# Reading an antibody interface on molybdenum cofactor guanylyltransferase

The surface this antibody covers has three parts: a largely nonpolar helix face, a short strand whose backbone is available for hydrogen bonds, and loops carrying aromatic and charged side chains. It belongs to molybdenum cofactor guanylyltransferase from Cytophagales, and the binder is an antibody Fv. All structures and outcomes here come from a prediction model, so real binding may differ.

Target sequence: MTKPTLYGLVLAGGQSTRMGRDKALLSYHGLPQRDHVFQLLSRFCKKVFTSVGHSKPNELVTNPIKDAFSIKGPLNGILSAFQQHEGVAWITMPIDMPLVNDQTIQLLIAHRDIEKVATCFYDSDGKNPEPLLTLWEPKAAHLLRAFYDEGKTSPREFLISADINLLRIPDVNLLKSINTPEEFDSLQGLRKK

Starting Fv: VH: QVQLVQSGSEVKKPGASVKVSCKASGYKDIFGYDSWVRQAPGQGLEWMGWIVHFNGLTKYGNNLQGRVTVTTDTSTATAYMEVRSLTSDDTAVYYCARFTISVTGSPGDVWGQGTLVTVSS VL: DVVMTQSPLSLPVTLGQPASISCRSSQSLQELIGGNDLNWFQQRPGQSPRRLIYKVSNRASGVPDRFSGSGSGTTFTLKISRVEAEDVGIYYCMQDPVFEMTFGQGTKVEIK

Numbering runs sequentially along each chain, without an antibody numbering scheme. At the start, heavy-chain CDR-H1 and CDR-H2 cover the target's helix from Gln103 to Ala110 and its loop at Pro170. CDR-H3 pairs with the target backbone at Leu166 and Arg168, while the light chain reaches target Tyr122, Pro129 and Arg168. Each variant is compared with the template, the best design so far.

## Contacts around the site

The first variant is heavy-chain Phe31His + heavy-chain Leu57His + light-chain Leu32Glu. Phe31 rests on target Gln106, Leu107 and Ala110, Leu57 lies against target Asp171, and Leu32 grazes target Lys127 and Asn128. Predicted binding is much weaker, and the model cannot place the antibody reliably. Making three nonpolar side chains polar at once may sacrifice too much packing.

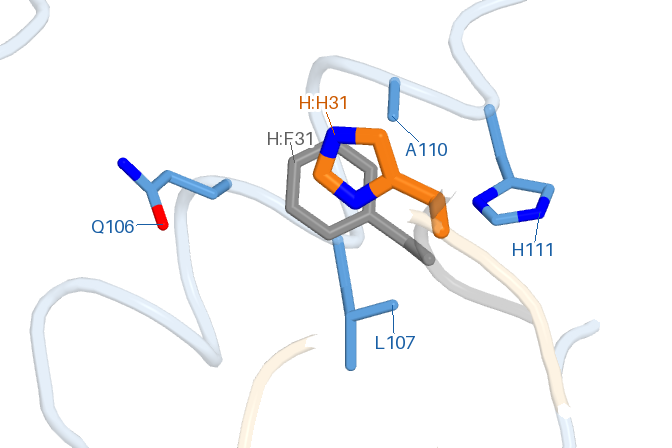
Heavy-chain Phe31His, overlaid on the template's pose near target Leu107 and Ala110, with the old side chain gray, the new one orange and the target blue. Dashes in these pictures mark polar contacts in a single prediction; the text counts only contacts that most of the models share.

Heavy-chain Val52Tyr + Ser102Arg changes a valine that touches target Pro170 and a serine hydrogen-bonded to target Asn165. The variant ranks far lower, with no dependable binding geometry. A tyrosine may not fit the space beside Pro170, although the two mutations are not tested separately.

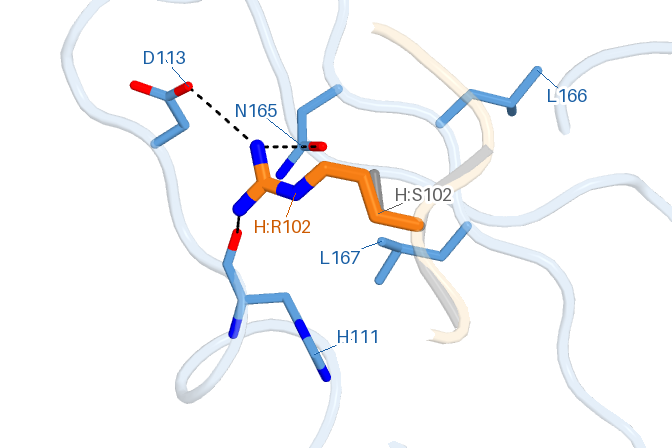
Heavy-chain Ser102Arg beside target His111, Asn165 and Leu167.

Next comes heavy-chain Ser102Phe + light-chain Ile33Arg + light-chain Val98Ile. Ser102 bonds to target Asn165, Ile33 lies on target Pro129 while its backbone bonds to target Tyr122, and Val98 has no lasting contact. This combination comes out far behind in the prediction, and its placement is uncertain. Phenylalanine cannot replace the serine's side-chain hydrogen bond, and arginine puts a charge on a nonpolar contact, so either could contribute.

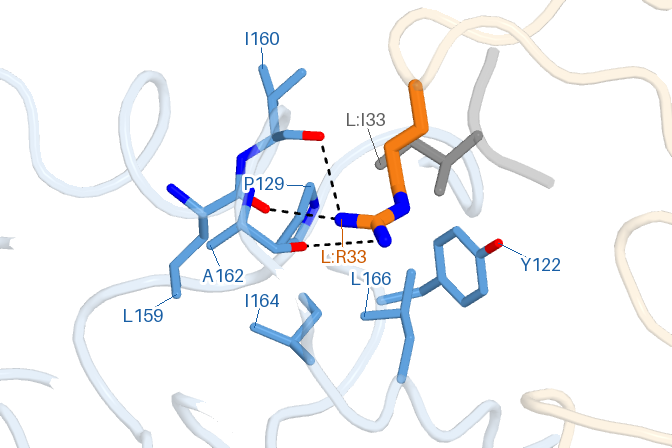
Light-chain Ile33Arg among target Tyr122, Pro129, Ile160 and Leu166.

Light-chain Leu32Phe + Ile33Arg alters the faint contact with target Lys127 and Asn128 along with the neighboring contact with Tyr122 and Pro129. Predicted affinity is much lower, again without a trustworthy pose. Arg33 is common to this variant and the previous one, which makes it a suspect. The starting design remains the template.

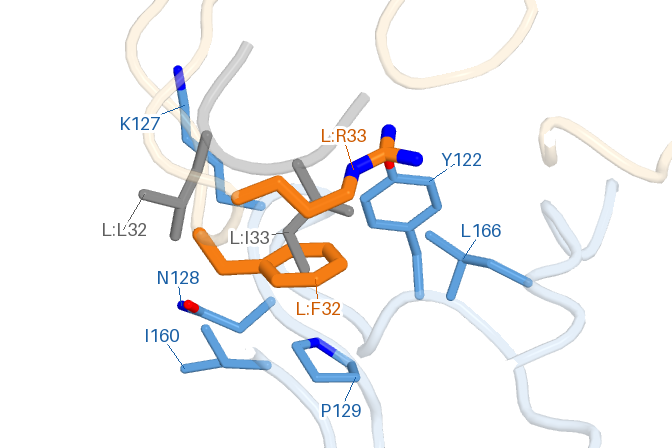
Light-chain Leu32Phe and Ile33Arg near target Tyr122, Lys127, Asn128 and Pro129.

## The helix face and the Tyr122 loop

In heavy-chain Phe31Tyr + Pro107Arg, the phenylalanine starts against target Gln106, Leu107 and Ala110, while the proline makes no steady contact. Predicted binding is essentially unchanged, so the template stays. Tyr31 covers the same residues, as expected when the ring is preserved, and Arg107 also stays clear of the target. Light-chain Asp37 gains a salt bridge, and the backbone of light-chain Asp96 a hydrogen bond, to target Arg168, without evident benefit.

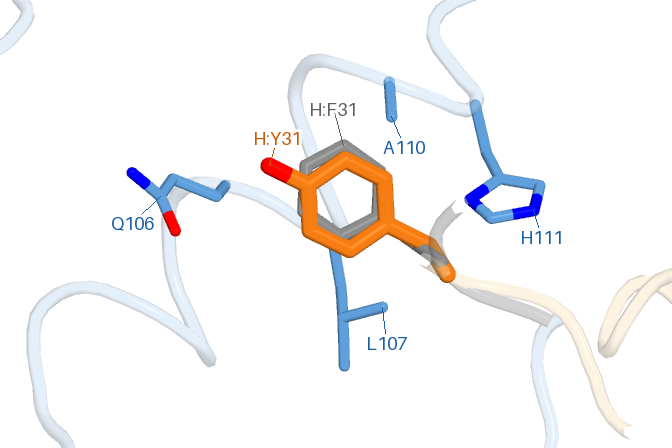
Heavy-chain Phe31Tyr beside target Gln106, Leu107 and Ala110.

Heavy-chain Asn55Met + light-chain Leu32Phe replaces two marginal contacts, Asn55 with target Gln103 and Leu32 with target Lys127 and Asn128. Predicted binding is stronger, and this variant becomes the template. Met55 settles against target Gln103 and Pro170, where a flexible nonpolar chain plausibly fills space that asparagine leaves open. Phe32 holds no steady contact, but light-chain Ile33 now lies on target Tyr122 and Gly126, and the Asp96 backbone bonds to target Arg168. Either mutation could be responsible for the gain.

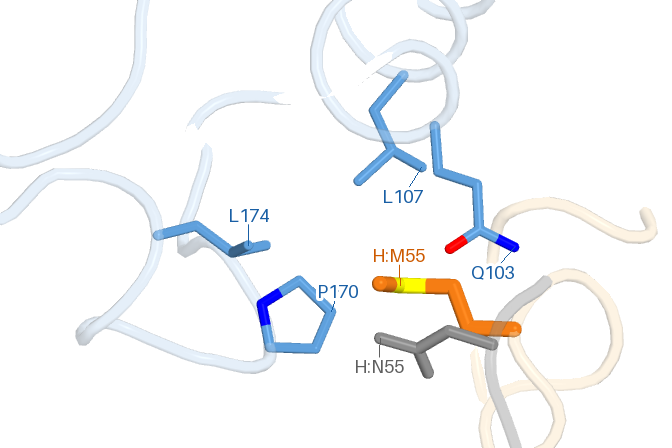
Heavy-chain Asn55Met with target Gln103, Leu107 and Pro170.

Heavy-chain Phe31Leu + light-chain Ile33Val trims a ring that sits on target Leu107 and Ala110 and an isoleucine that sits on target Tyr122 and Gly126. The variant ranks lower. Val33 keeps both partners, whereas Leu31 keeps Ala110 but loses Leu107. Thinner coverage of the helix is a likely reason, though the smaller valine may also cost something.

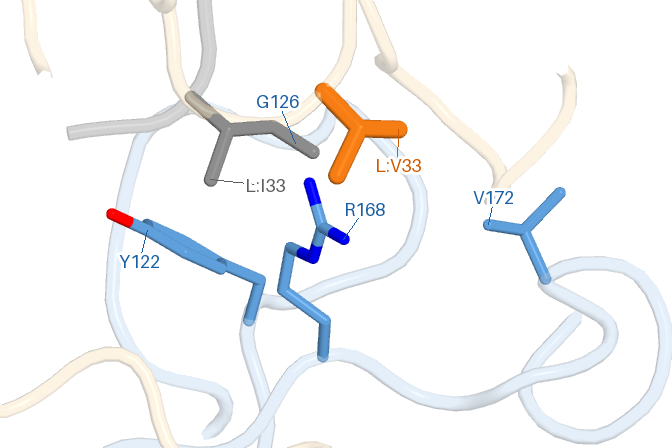
Light-chain Ile33Val next to target Tyr122 and Gly126.

## CDR-H3 and the target strand

Consider heavy-chain Phe54Thr + Ile101Trp + Ser102Trp. Phe54 covers target Gln103 and Gln106, and Ser102 bonds to target Asn165. Ile101 nestles against target Leu107, His111 and Leu167 and pairs its backbone with Arg168. Predicted affinity is far lower, and no reliable pose emerges. Adjacent tryptophans may be too bulky to let the backbones pair, while threonine removes a ring from the helix face.

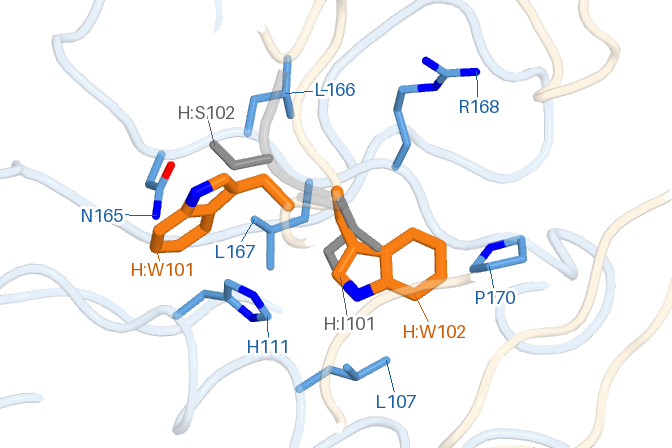
Heavy-chain Ile101Trp and Ser102Trp near target His111, Asn165, Leu167 and Arg168.

Heavy-chain Ser102Thr + light-chain Asp37Tyr acts on the hydrogen bond to target Asn165 and a salt bridge to target Arg168. It comes out behind in the prediction. Thr102 preserves the hydrogen bond, while Tyr37 gives up the salt bridge to lie against and bond with target Tyr122. Light-chain Ile33 trades target Gly126 for Pro129, and heavy-chain Phe31 picks up target His111. These new contacts may fail to make up for the lost charge pairing.

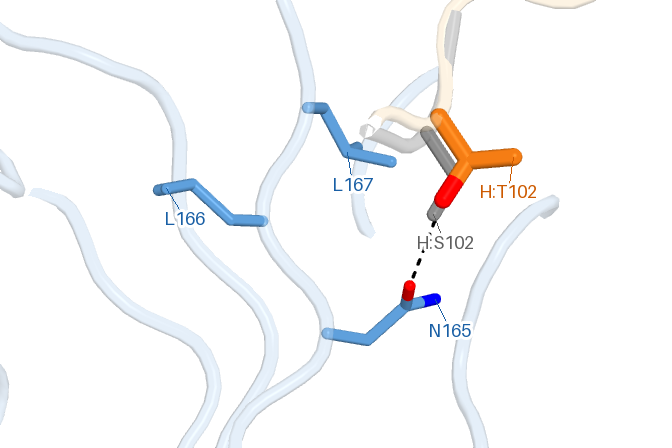
Heavy-chain Ser102Thr beside target Asn165, Leu166 and Leu167.

Heavy-chain Ser102Arg + Val103Thr + Pro107Arg keeps all its mutations within CDR-H3. Ser102 bonds to target Asn165, and Pro107 lacks a stable partner. Val103 touches target Tyr122, Leu166 and Arg168 and pairs backbones with Leu166. Predicted affinity is higher, and all three mutations enter the template.

Arg102 retains the Asn165 bond, reaches the backbone of target His111 and lies along Leu167. Thr103 keeps the backbone pairing and adds a side-chain hydrogen bond to the Leu166 backbone, though it no longer packs against that residue. Heavy-chain Thr104 loses its packing against Asn165, and Arg107 remains unengaged. The added hydrogen bonds may explain the gain. Since Arg102 is accommodated here, Tyr52 looks the likelier problem in the earlier Val52Tyr + Ser102Arg variant.

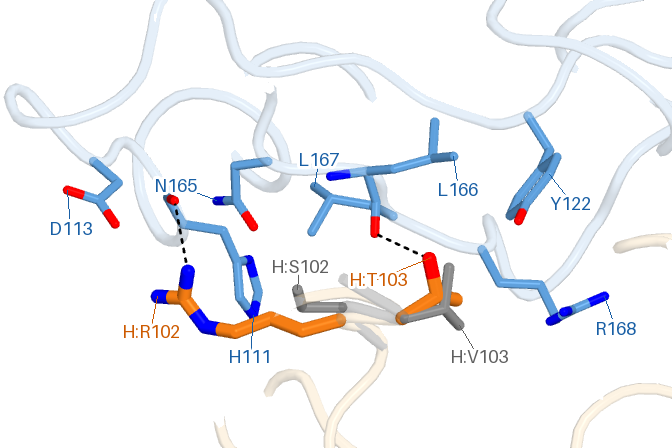
Heavy-chain Ser102Arg and Val103Thr with target His111, Tyr122, Asn165, Leu166 and Leu167.

Heavy-chain Ile101Lys + Thr104Asn changes the residues on either side. Ile101 touches target His111 and Leu167 and pairs with the Arg168 backbone, while Thr104 bonds to target Asn165 and the Leu166 backbone. Predicted binding is much weaker, leaving the model unsure where the antibody sits. Lysine probably brings a charge into a nonpolar niche, and asparagine may not reproduce threonine's bonding geometry.

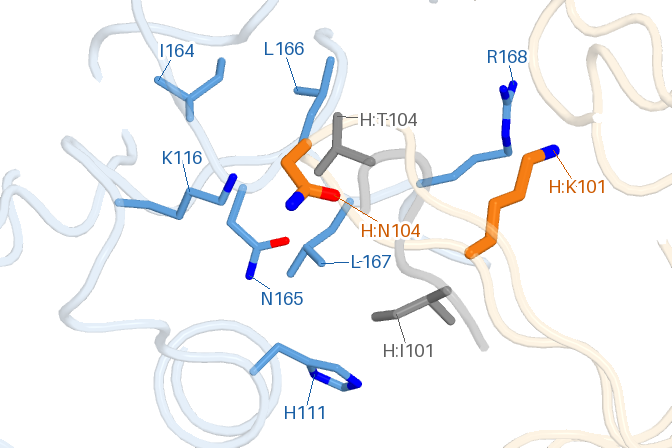
Heavy-chain Ile101Lys and Thr104Asn, overlaid on the template's pose near target His111, Asn165, Leu166 and Leu167.

## The flanks of the strand

Heavy-chain Phe54Thr + heavy-chain Leu57Thr + light-chain Glu31Ala shortens three side chains. Phe54 covers target Gln103, Gln106 and Leu107, with a backbone hydrogen bond to Gln103. Leu57 touches target Pro170 and Asp171, and Glu31 only brushes target Lys127 in this template. The variant ranks far lower and has no well-defined pose. Stripping nonpolar surface from CDR-H2 is a plausible cause, though Phe54Thr is never tested alone.

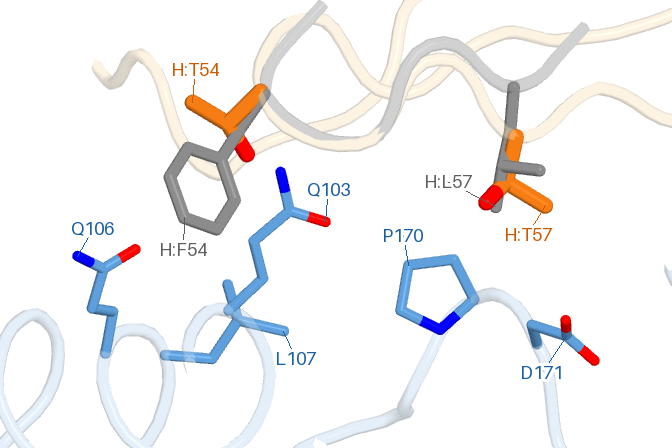
Heavy-chain Phe54Thr and Leu57Thr facing target Gln103, Leu107, Pro170 and Asp171.

In heavy-chain Phe31Tyr + light-chain Phe99Leu, Phe31 starts on target Leu107, Ala110 and His111, while Phe99 scarcely reaches target Arg168. This variant comes out ahead in the prediction and becomes the template. Tyr31 keeps Leu107 and Ala110, Leu99 fits against target Arg168 and Pro170, and light-chain Glu31 gains packing on target Tyr122. Phe31Tyr was earlier part of a neutral variant, so a better fit by leucine is the more tempting explanation, but the backgrounds differ.

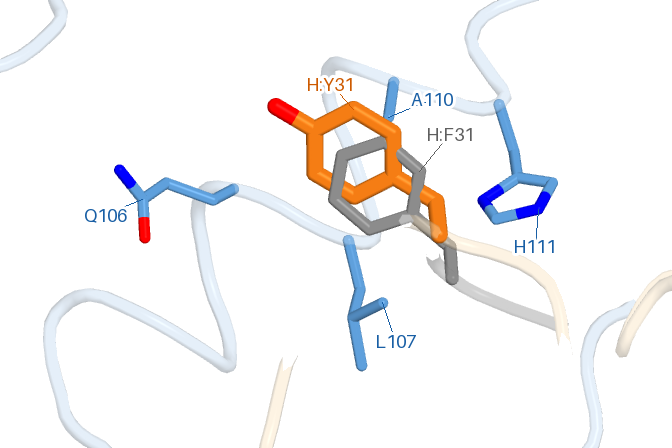
Heavy-chain Phe31Tyr with target Leu107, Ala110 and His111.

Now take light-chain Glu31Leu + Ile33Arg + Val98Leu. Glu31 forms a salt bridge with target Arg168 and both touches and bonds to Tyr122. Ile33 rests on target Pro129, Ile160 and Leu166, and Val98 has no consistent contact. Predicted affinity is lower. Leu31 lies against target Tyr122 and Lys127 but cannot make the polar bonds. Arg33 touches Ile160 and bonds to its backbone, leaving Pro129 and Leu166, while Leu98 just grazes target Val172. The lost salt bridge and nonpolar packing probably outweigh these contacts and small heavy-chain gains elsewhere.

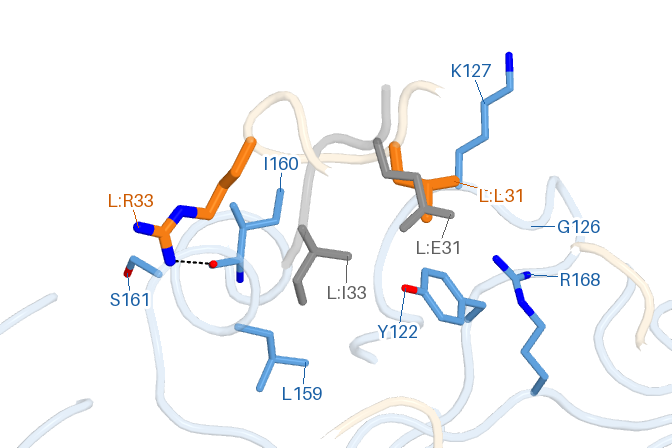
Light-chain Glu31Leu and Ile33Arg near target Tyr122, Lys127, Ile160 and Arg168.

## The interface as a whole

The best design carries heavy-chain Phe31Tyr + Asn55Met + Ser102Arg + Val103Thr + Pro107Arg and light-chain Leu32Phe + Phe99Leu. It ranks far higher than the start, and its interface is predicted with confidence.

Final Fv: VH: QVQLVQSGSEVKKPGASVKVSCKASGYKDIYGYDSWVRQAPGQGLEWMGWIVHFMGLTKYGNNLQGRVTVTTDTSTATAYMEVRSLTSDDTAVYYCARFTIRTTGSRGDVWGQGTLVTVSS VL: DVVMTQSPLSLPVTLGQPASISCRSSQSLQEFIGGNDLNWFQQRPGQSPRRLIYKVSNRASGVPDRFSGSGSGTTFTLKISRVEAEDVGIYYCMQDPVLEMTFGQGTKVEIK

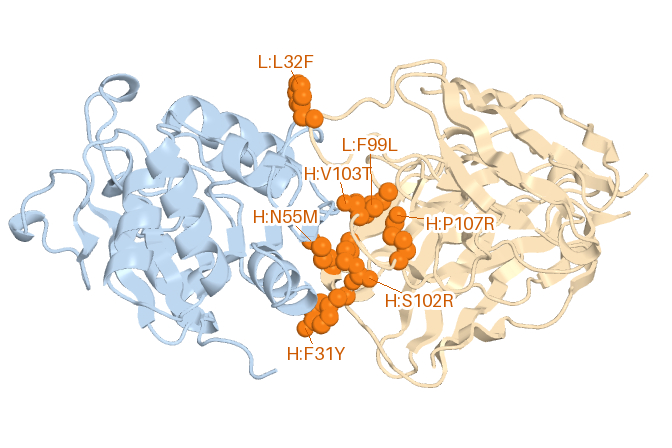
The final complex, with the target pale blue, the binder pale orange and side chains that differ from the start as orange spheres.

Because mutations come in groups, the preferences at single positions are inferences. Along the target strand, the predictions favor a CDR-H3 that pairs with the backbone at Leu166 and Arg168. It uses isoleucine at heavy-chain 101 against target Leu167, a hydrogen-bonding side chain such as arginine at 102, and threonines at 103 and 104.

On the helix and around target Pro170, they favor aromatic rings at heavy-chain 31 and 54, with nonpolar Val52, Met55 and Leu57, joined by light-chain Leu99. Target Arg168 appears best matched by the acidic light-chain Glu31 and Asp37, and the patch around target Pro129 and Leu166 by isoleucine at light-chain 33.

The predictions argue against bulky rings at heavy-chain 52, 101 and 102, positive charge at heavy-chain 101 or light-chain 33, smaller side chains over the helix, and removal of the acidic partners of target Arg168.